Engineer: How does an antibody cover a site where aromatic and aliphatic side chains lie among acids and amides, without stranding polar groups away from water? The target is a nucleotidyltransferase domain-containing protein from Prevotella.

Target sequence: MEARLYGSEARGDARPDSDIDLLILVDQPTVTGKDEDAIFAPLYQLELQSGVIINPLIIPKSQWGANVSPFYINVENEGVVL

Starting antibody Fv: VH: QVQLQESGPGLVKPSETLSLTCTVSGGPISYSFFYWGWIRQPPGKGLEWIGSINHRGSANYNPSLKSRVTISVDTSKNQFSLKMNSMTAADTAVYYCARERVYKYGGDYLSPFYYFNYWGQGTLVTVSS VL: QSALTQPPSVSGAPGQRVAISCTGSSANIGAGYGVHWYQQLPRTAPKLLIYGGSFRASGVPDRFSGSQSGTSASLVITGLQPEDEADYFCQSVDYSTRARVFGTGTKVTVL

Modelled complex:
């Protein structure tokens, strides 16, 4: 499993109240509801504690980059591996 | 795992108001990463988005329906609801509730992630005198 | 509201490849919004099949693939199976209204 920061936080132009855009690449070929819940629950607790919204995007690593889109290009250009 | 279930009357008279409720189980409605949507399908026809709402009550509506539709959320009951005024025979359809992933990349609407990943079973609403 | 255009029907024999087009405009797919695909088996709710143009949902076999380019998208089913007989809908977002817009639907018939 790999995590990347992207968006304004990765670019270094985030405002103090900006959302945190988080890409999570998982090793499974697909993402189940159970997998999502295991990731969402702790992130929701961090939102409550910090007051900052975290926008998680969970994608199978094997499918990331299988098709090139403007979104894929932007994340690959600006993303920071955590 | 998240499950959605529609409830409400199956029969509505012309000019009356439709009221439906979606009960969400297996996960909280209050996560900030989701919207909760209503979609309808007239018999033998395609899908039409009615509107979506987040846990704070911020809603988006289909412009063609906006004047007669209200969606609301009750996080304490883990439910969201649809009211549609002035029903006509053209509004006869199966009504679905669904969980929507709405992701705005840095506030940008060019995100590829505006999709409905869990659906209720649907409820048929017939508008007939 | 403008719908995304799909062929009304496609058909194929078991084992064949079928493709379903989804045609939009510069106001939706052409603005860079993802195309999602739903399978609707007879008398059931739609089920998410493909999201973000090409990502397969949980439980979806890899014989289903999606792509998008320009103002259009495509769903491809290889190795067509009898259980693939269903209606298929694409979906995207209108840039100006943020309305979620479904395609007109395609019935896949397995011969």
């Amino acid at each position: 499993m790999e995590a990347r920061l992207y968006g304004s936080e990765a670019r270094g132009d985030a405002r103090p109240d900006s959302d945190i855009d988080l890409l999570i690449l998982v090793d499974q070929p697909t993402v189940t509801g159970k997998d999502e819940d295991a990731i969402f629950a702790p992130l929701y607790q961090l939102e409550l504690q910090s007051g900052v919204i975290i926008n998680p995007l969970i994608i199978p690593k094997s499918q990331w980059g299988a098709n090139v889109s403007p979104f894929y290009i932007n994340v690959e250009n600006e993303g920071v591996v955590l | 795992q998240v499950q959605l279930q529609e409830s409400g009357p199956g029969l509505v008279k012309p000019s009356e108001t439709l009221s439906l409720t979606c009960t969400v189980s297996g996960g909280p409605i209050s996560y900030s990463f989701f919207y909760w949507g209503w979609i309808r399908q007239p018999p033998g026809k395609g899908l039409e988005w009615i509107g979506s709402i987040n846990h704070r009550g911020s809603a988006n509506y289909n412009p063609s329906l906006k004047s007669r539709v209200t969606i609301s959320v009750d996080t304490s009951k883990n439910q969201f609801s649809l009211k549609m005024n002035s029903m006509t025979a053209a509004d006869t359809a199966v009504y679905y509730c669904a969980r929507e992933r709405v992701y705005k990349y840095g506030g940008d609407y060019l995100s590829p992630f505006y999709y409905f990943n869990y659906w209720g079973q649907g409820t048929l609403v017939t508008v007939s005198s | 509201q403008s719908a995304l255009t799909q062929p009304p029907s496609v058909s194929g024999a078991p084992g064949q490849r079928v493709a379903i087009s989804c045609t939009g405009s510069s106001a939706n797919i052409g603005a860079g919004y993802g195309v999602h695909w739903y399978q609707q088996l007879p008398r059931t709710a739609p089920k998410l099949l493909i999201y973000g143009g090409s990502f397969r949902a949980s439980g979806v076999p890899d014989r289903f693939s999606g792509s998008q380019s320009g103002t259009s998208a495509s769903l491809v089913i290889t190795g067509l199976q009898p259980e693939d007989e269903a209606d298929y809908f694409c979906q995207s977002v209108d840039y100006s209204t943020r309305a979620r817009v479904f395609g007109t639907g395609t019935k896949v018939t397995v011969l």

Analyst: It has to match both kinds of chemistry across helices, strands and loops. All structures and outcomes here are computed, plausible but unconfirmed by measurement. H: and L: mark the antibody's heavy and light chains, target residues have no prefix, and numbering is sequential along each chain.

Engineer: What comes of H:Y103I and H:G106L in CDR-H3, with L:G53F in CDR-L2?

Analyst: The modelled interface improves, making this the best design so far. L:Phe53 lies against Ser69, Pro70 and Phe71, where glycine has no stable contact. H:Ile103 meets Leu57, giving up tyrosine's hydrogen bond to Tyr6 and contact with Asn55, while H:Leu106 loses glycine's backbone bond to Asp21. The new ring may outweigh those losses, though no edit is isolated.

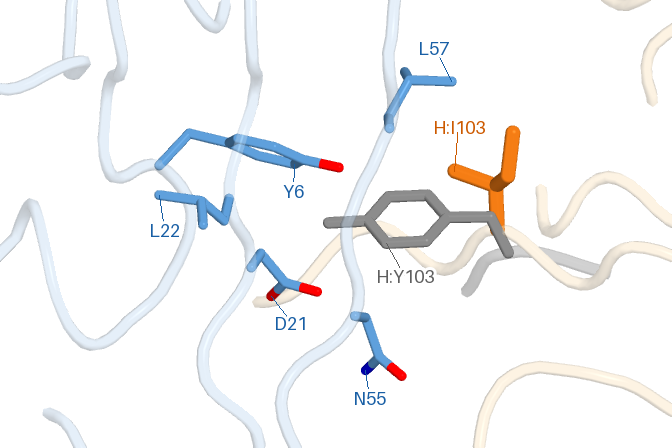
H:Y103I near Tyr6, Asp21, Asn55 and Leu57, with the old side chain gray, the new one orange and target residues blue. Dashes in these pictures mark polar contacts in a single prediction; a bond that most other predictions lack is treated as absent in the text.

Engineer: On that design, what about H:F33Y in CDR-H1 and H:Y109F in CDR-H3?

Analyst: The ranking is about the same, so neither is kept. H:Tyr33 retains Phe40 and Pro56 and adds hydrogen bonds to Glu47 and the Tyr44 backbone. Perhaps these only repay the cost of taking the hydroxyl out of water. Neither ring at H:109 engages the target steadily.

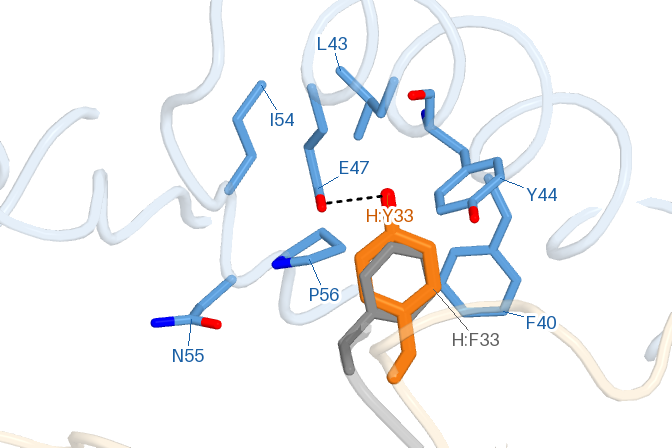
H:F33Y with Phe40, Tyr44, Glu47 and Pro56.

Engineer: And H:Y105W in CDR-H3, with L:S54E and L:S58N in CDR-L2?

Analyst: Expected affinity hardly changes, and the best design so far stands. Tryptophan reaches beyond Tyr6 to Gly7 and Arg11, and L:Glu54 gains hydrogen bonds to Asn67 and Ser69. L:Asn58 trades serine's bond to the Val31 backbone for contact with Val31 and Thr32. The added contacts bring no evident net benefit.

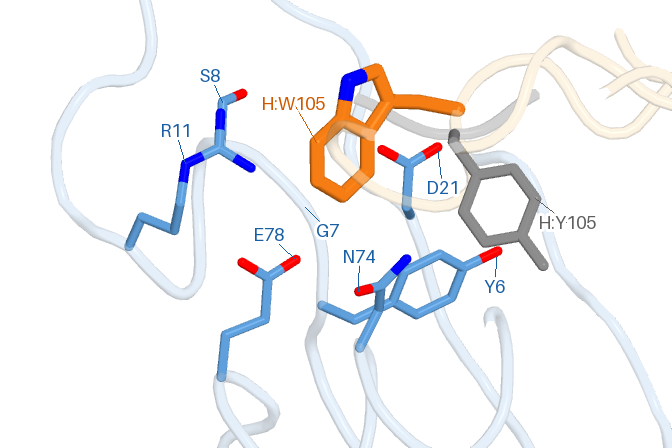
H:Y105W with Tyr6, Gly7 and Arg11.

Engineer: How does H:Y105I fare with L:R56H in CDR-L2?

Analyst: It ranks lower, and both edits are dropped. H:Ile105 touches Phe71 instead of Tyr6, while H:Leu106 picks up Tyr6 and Asn74. L:His56 preserves the backbone hydrogen bond to Gln63. Losing the ring at H:105 may rearrange the loop unfavorably, although histidine could contribute.

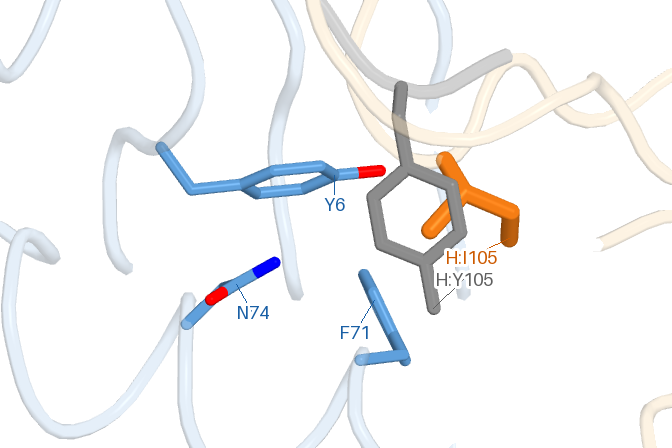
H:Y105I with Tyr6, Phe71 and Asn74.

Engineer: What about H:D108E in CDR-H3 and L:G34A in CDR-L1?

Analyst: The pair is computed to be favorable and is carried forward. The longer glutamate just brushes Asn74, whereas aspartate has no stable contact, and L:34 has none before or after. Framework residue L:Tyr51 gains contact with Ile59. These small changes do not clearly explain the improvement.

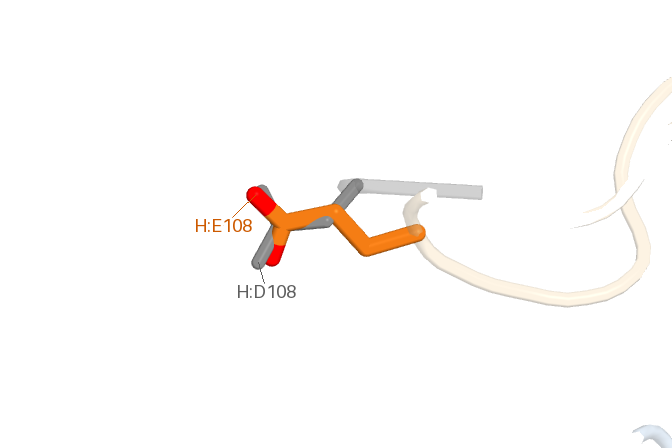
H:D108E, with no target residue close enough to be drawn.

Engineer: Suppose a trial combines H:Y31F in CDR-H1, H:R101H in CDR-H3 and L:F53G.

Analyst: The modelled interface deteriorates sharply, so none is kept. H:Phe31 still meets Phe40 and Tyr44, and H:His101 still bonds to the Pro56 backbone. Glycine at L:53, however, abandons Ser69, Pro70 and Phe71, and L:Phe55 also loses Phe71. Uncovering that largely nonpolar patch is the likeliest cause, though removing arginine's charge may matter too.

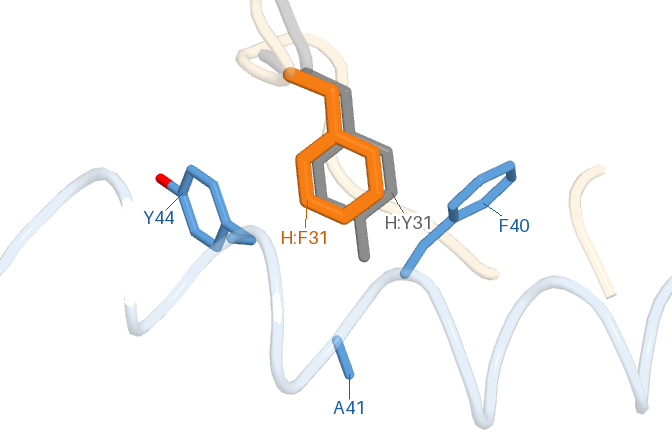
H:Y31F with Phe40, Ala41 and Tyr44.

Engineer: What happens with H:Y31L and H:F34L, both in CDR-H1?

Analyst: They are expected to enhance affinity and join the best design so far. Both leucines keep the rings' contact with Phe40, and H:Leu31 keeps Tyr44. Between them, H:Ser32 gains a backbone hydrogen bond to Glu47, and it and H:Phe33 reach Ile53, although H:Ile103 loses Leu57. Smaller hydrophobic side chains may let the loop settle closer.

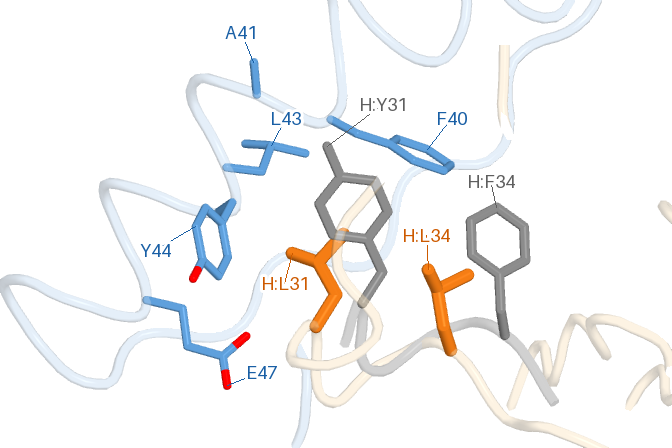
H:Y31L and H:F34L with Phe40, Tyr44 and Glu47.

Engineer: And H:G26Y in CDR-H1 with H:F113L in CDR-H3?

Analyst: That ranks far lower and is discarded. H:Tyr26 only grazes Asp37, as glycine does, while H:Leu113 loses phenylalanine's contact with Phe71. H:Tyr105 gains contacts, but H:Ser32 loses its backbone bond to Glu47, and H:Phe33 leaves Ile53 and Asn55. Both the missing ring and a disturbed CDR-H1 could be responsible.

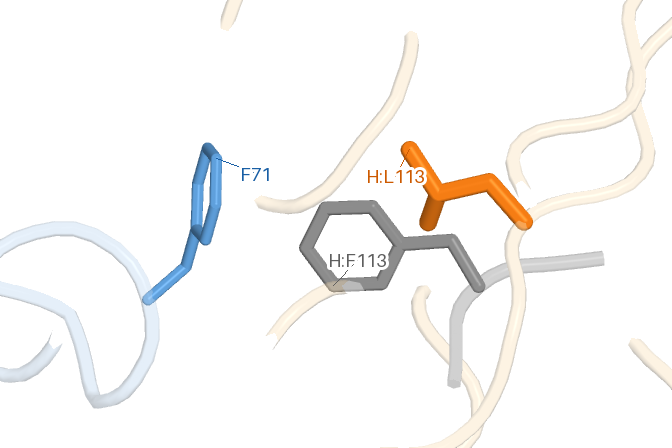
H:F113L with Phe71.

Engineer: What of H:L31S, with H:R56N in CDR-H2 and H:N117G in CDR-H3?

Analyst: The set is computed to be strongly unfavorable and is left out. Serine loses leucine's contact with Phe40 and scarcely reaches Tyr44. H:Asn56 loses arginine's salt bridge to Glu47, and H:Gly117 gives up a faint touch on Glu36. Removing hydrophobic cover and charge pairing along one helix probably hurts, but their shares cannot be separated.

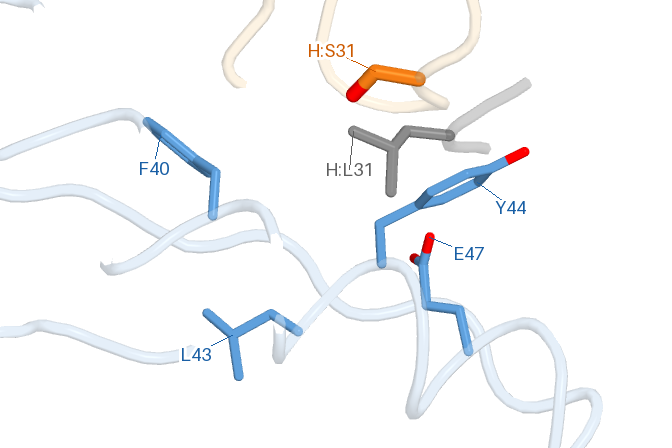
H:L31S with Phe40, Tyr44 and Glu47.

Engineer: How about H:Y105F with L:R56Y?

Analyst: The computed effect is roughly neutral, and the best design so far stays. H:Phe105 keeps Tyr6 and Phe71 but loses Gly7, suggesting that the hydroxyl adds little at this stage. L:Tyr56 rests against Gln63 as arginine does and keeps the backbone hydrogen bond, which needs no particular side chain.

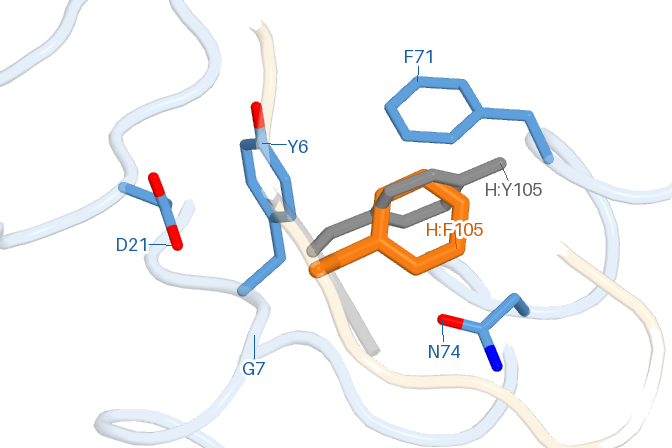
H:Y105F with Tyr6, Gly7 and Phe71.

Engineer: What do H:G107A and H:Y109G do in CDR-H3?

Analyst: The design ranks higher, and both are carried forward. Alanine sits against Asn74, which glycine only skims, and H:Gly109 lightly touches Pro70, where tyrosine has no stable contact. H:Tyr105 gains Val75 and a hydrogen bond to the Asn74 backbone, while H:Leu110 loses Pro70 and Asn74. Relocating the flexible glycine may help the loop fit this helix.

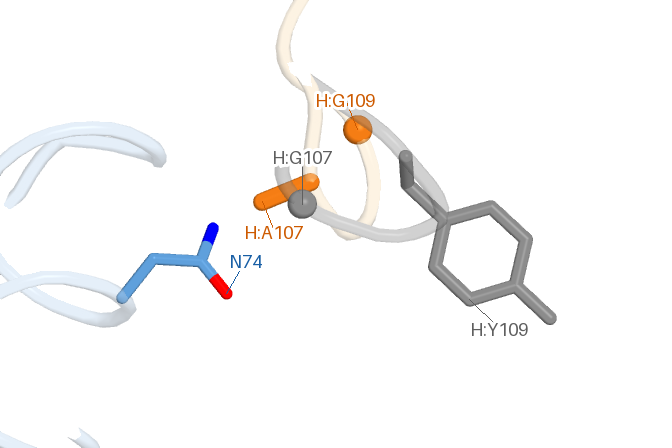
H:G107A and H:Y109G with Asn74.

Engineer: And H:L31Y together with L:F55L in CDR-L2?

Analyst: They are expected to reduce affinity, so neither stays. H:Tyr31 keeps Phe40 and Tyr44 and adds Ala41 and a hydrogen bond to Asp37, but the backbone bonds from H:Gln1 to Asp37 and H:Ser32 to Glu47 disappear. L:Leu55 holds Ile59 but loses Trp64 and Phe71. One side chain may be too bulky for the closest fit, the other too small to span its aromatic patch.

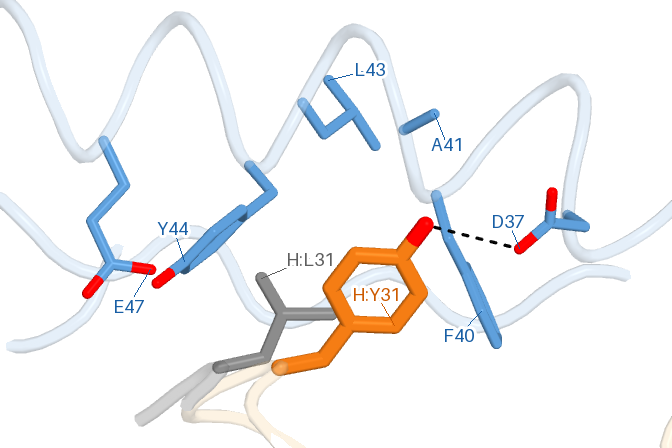
H:L31Y with Asp37, Phe40, Ala41 and Tyr44.

Engineer: What follows from H:R101K and H:Y115F in CDR-H3?

Analyst: The modelled interface deteriorates, and the edits are set aside. Lysine keeps arginine's hydrogen bonds to Asn55 and the Pro56 backbone, and H:Phe115 loses only a glancing contact with Leu57, so the direct contacts explain little. The cost may be indirect, since H:Phe33 loses Ile53 and Ile54, and H:Ser32 its backbone bond to Glu47.

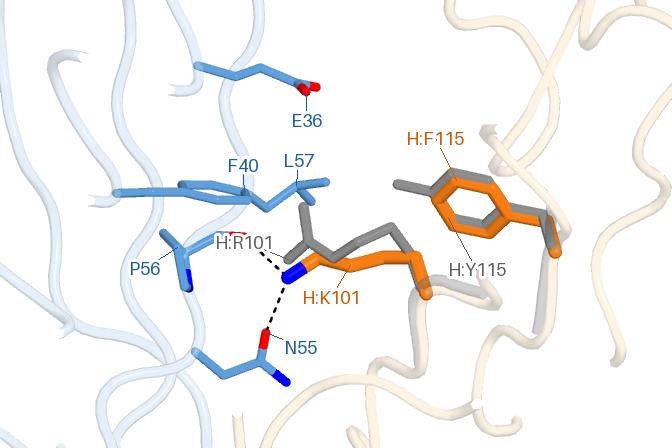
H:R101K and H:Y115F with Asn55, Pro56 and Leu57.

Engineer: How do H:A107F and H:E108D fare in the same loop?

Analyst: They are computed to be unfavorable and are not kept. Phenylalanine leaves alanine's place against Asn74 and only brushes Arg11 and Glu78. H:Asp108 lacks the bond that glutamate's backbone now makes to Asn74, and H:Tyr105 loses its bonds to Asn74 and Glu78. A large ring, a shorter acid or both may unseat the loop.

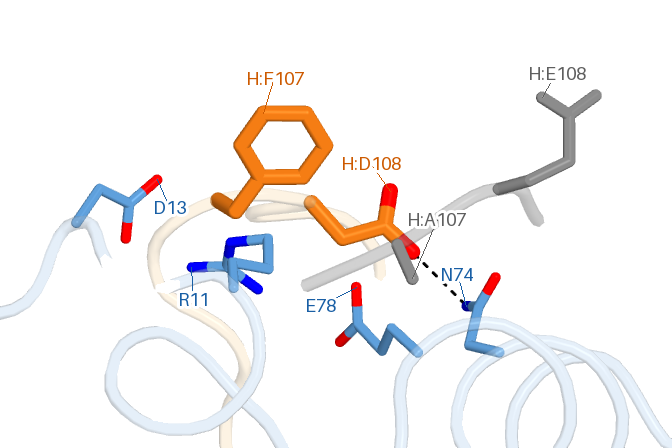
H:A107F and H:E108D with Arg11, Asn74 and Glu78, the old binder laid onto the new pose.

Engineer: What about H:G26V and H:R56Q?

Analyst: The design ranks about level, so neither is adopted. Valine grazes Asp37 just as glycine does. H:Arg56 by now only skims Ile53, without its earlier salt bridge, so glutamine's lack of contact probably costs little.

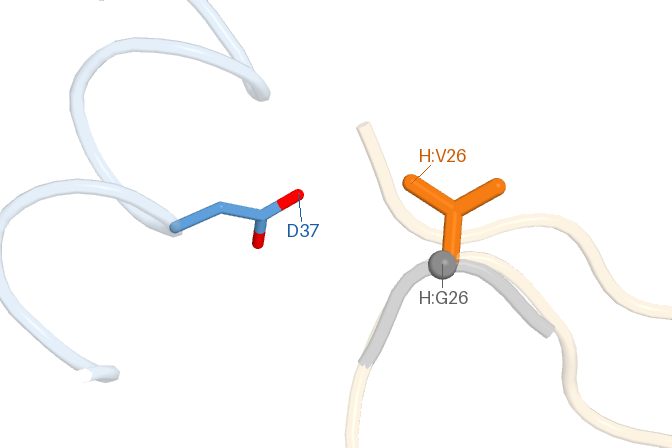
H:G26V with Asp37.

Engineer: Which design is best overall?

Analyst: The one carrying H:Y31L, H:F34L, H:Y103I, H:G106L, H:G107A, H:D108E, H:Y109G, L:G34A and L:G53F. It ranks far higher than the start, and its interface is predicted with confidence.

Final sequence: VH: QVQLQESGPGLVKPSETLSLTCTVSGGPISLSFLYWGWIRQPPGKGLEWIGSINHRGSANYNPSLKSRVTISVDTSKNQFSLKMNSMTAADTAVYYCARERVIKYLAEGLSPFYYFNYWGQGTLVTVSS VL: QSALTQPPSVSGAPGQRVAISCTGSSANIGAGYAVHWYQQLPRTAPKLLIYGFSFRASGVPDRFSGSQSGTSASLVITGLQPEDEADYFCQSVDYSTRARVFGTGTKVTVL

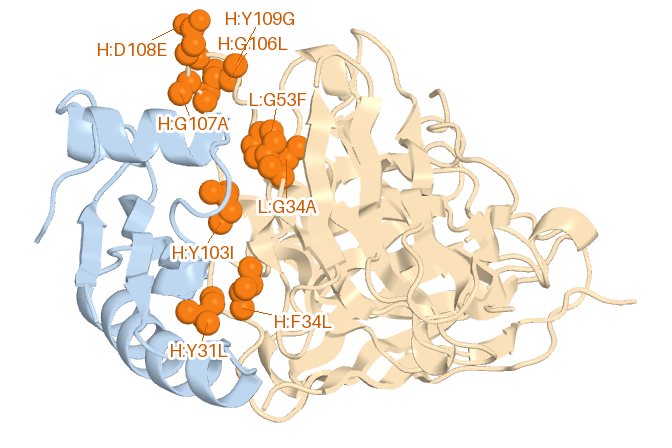
The whole final complex, with the target pale blue, the binder pale orange and side chains that differ from the start as orange spheres.

Engineer: So what does this target want from a binder?

Analyst: The predictions favor aromatic cover around Phe71, from L:Phe53, L:Phe55 and H:Phe113. They also favor a ring at H:105 beside Tyr6, where tyrosine, phenylalanine and tryptophan fare similarly when compared. Against Phe40 and Tyr44 they prefer moderate hydrophobic bulk, with leucines at H:31 and H:34, while H:Ser32 bonds to Glu47 and H:Phe33 lies along the strand from Ile53 to Pro56.

The modelled polar anchors include H:Arg99, paired with Glu36 but never varied, and H:Arg101, bonded to Asn55 and the Pro56 backbone. Near Asn74, the favored run is H:Ala107, H:Glu108 and H:Gly109.

Because the edits come in groups, each preference is an inference. With that caution, the predictions argue against removing the rings around Phe71, putting serine or tyrosine at H:31, replacing H:Arg101 or crowding H:107. They favor a close fit of whole loops over extra hydrogen bonds alone.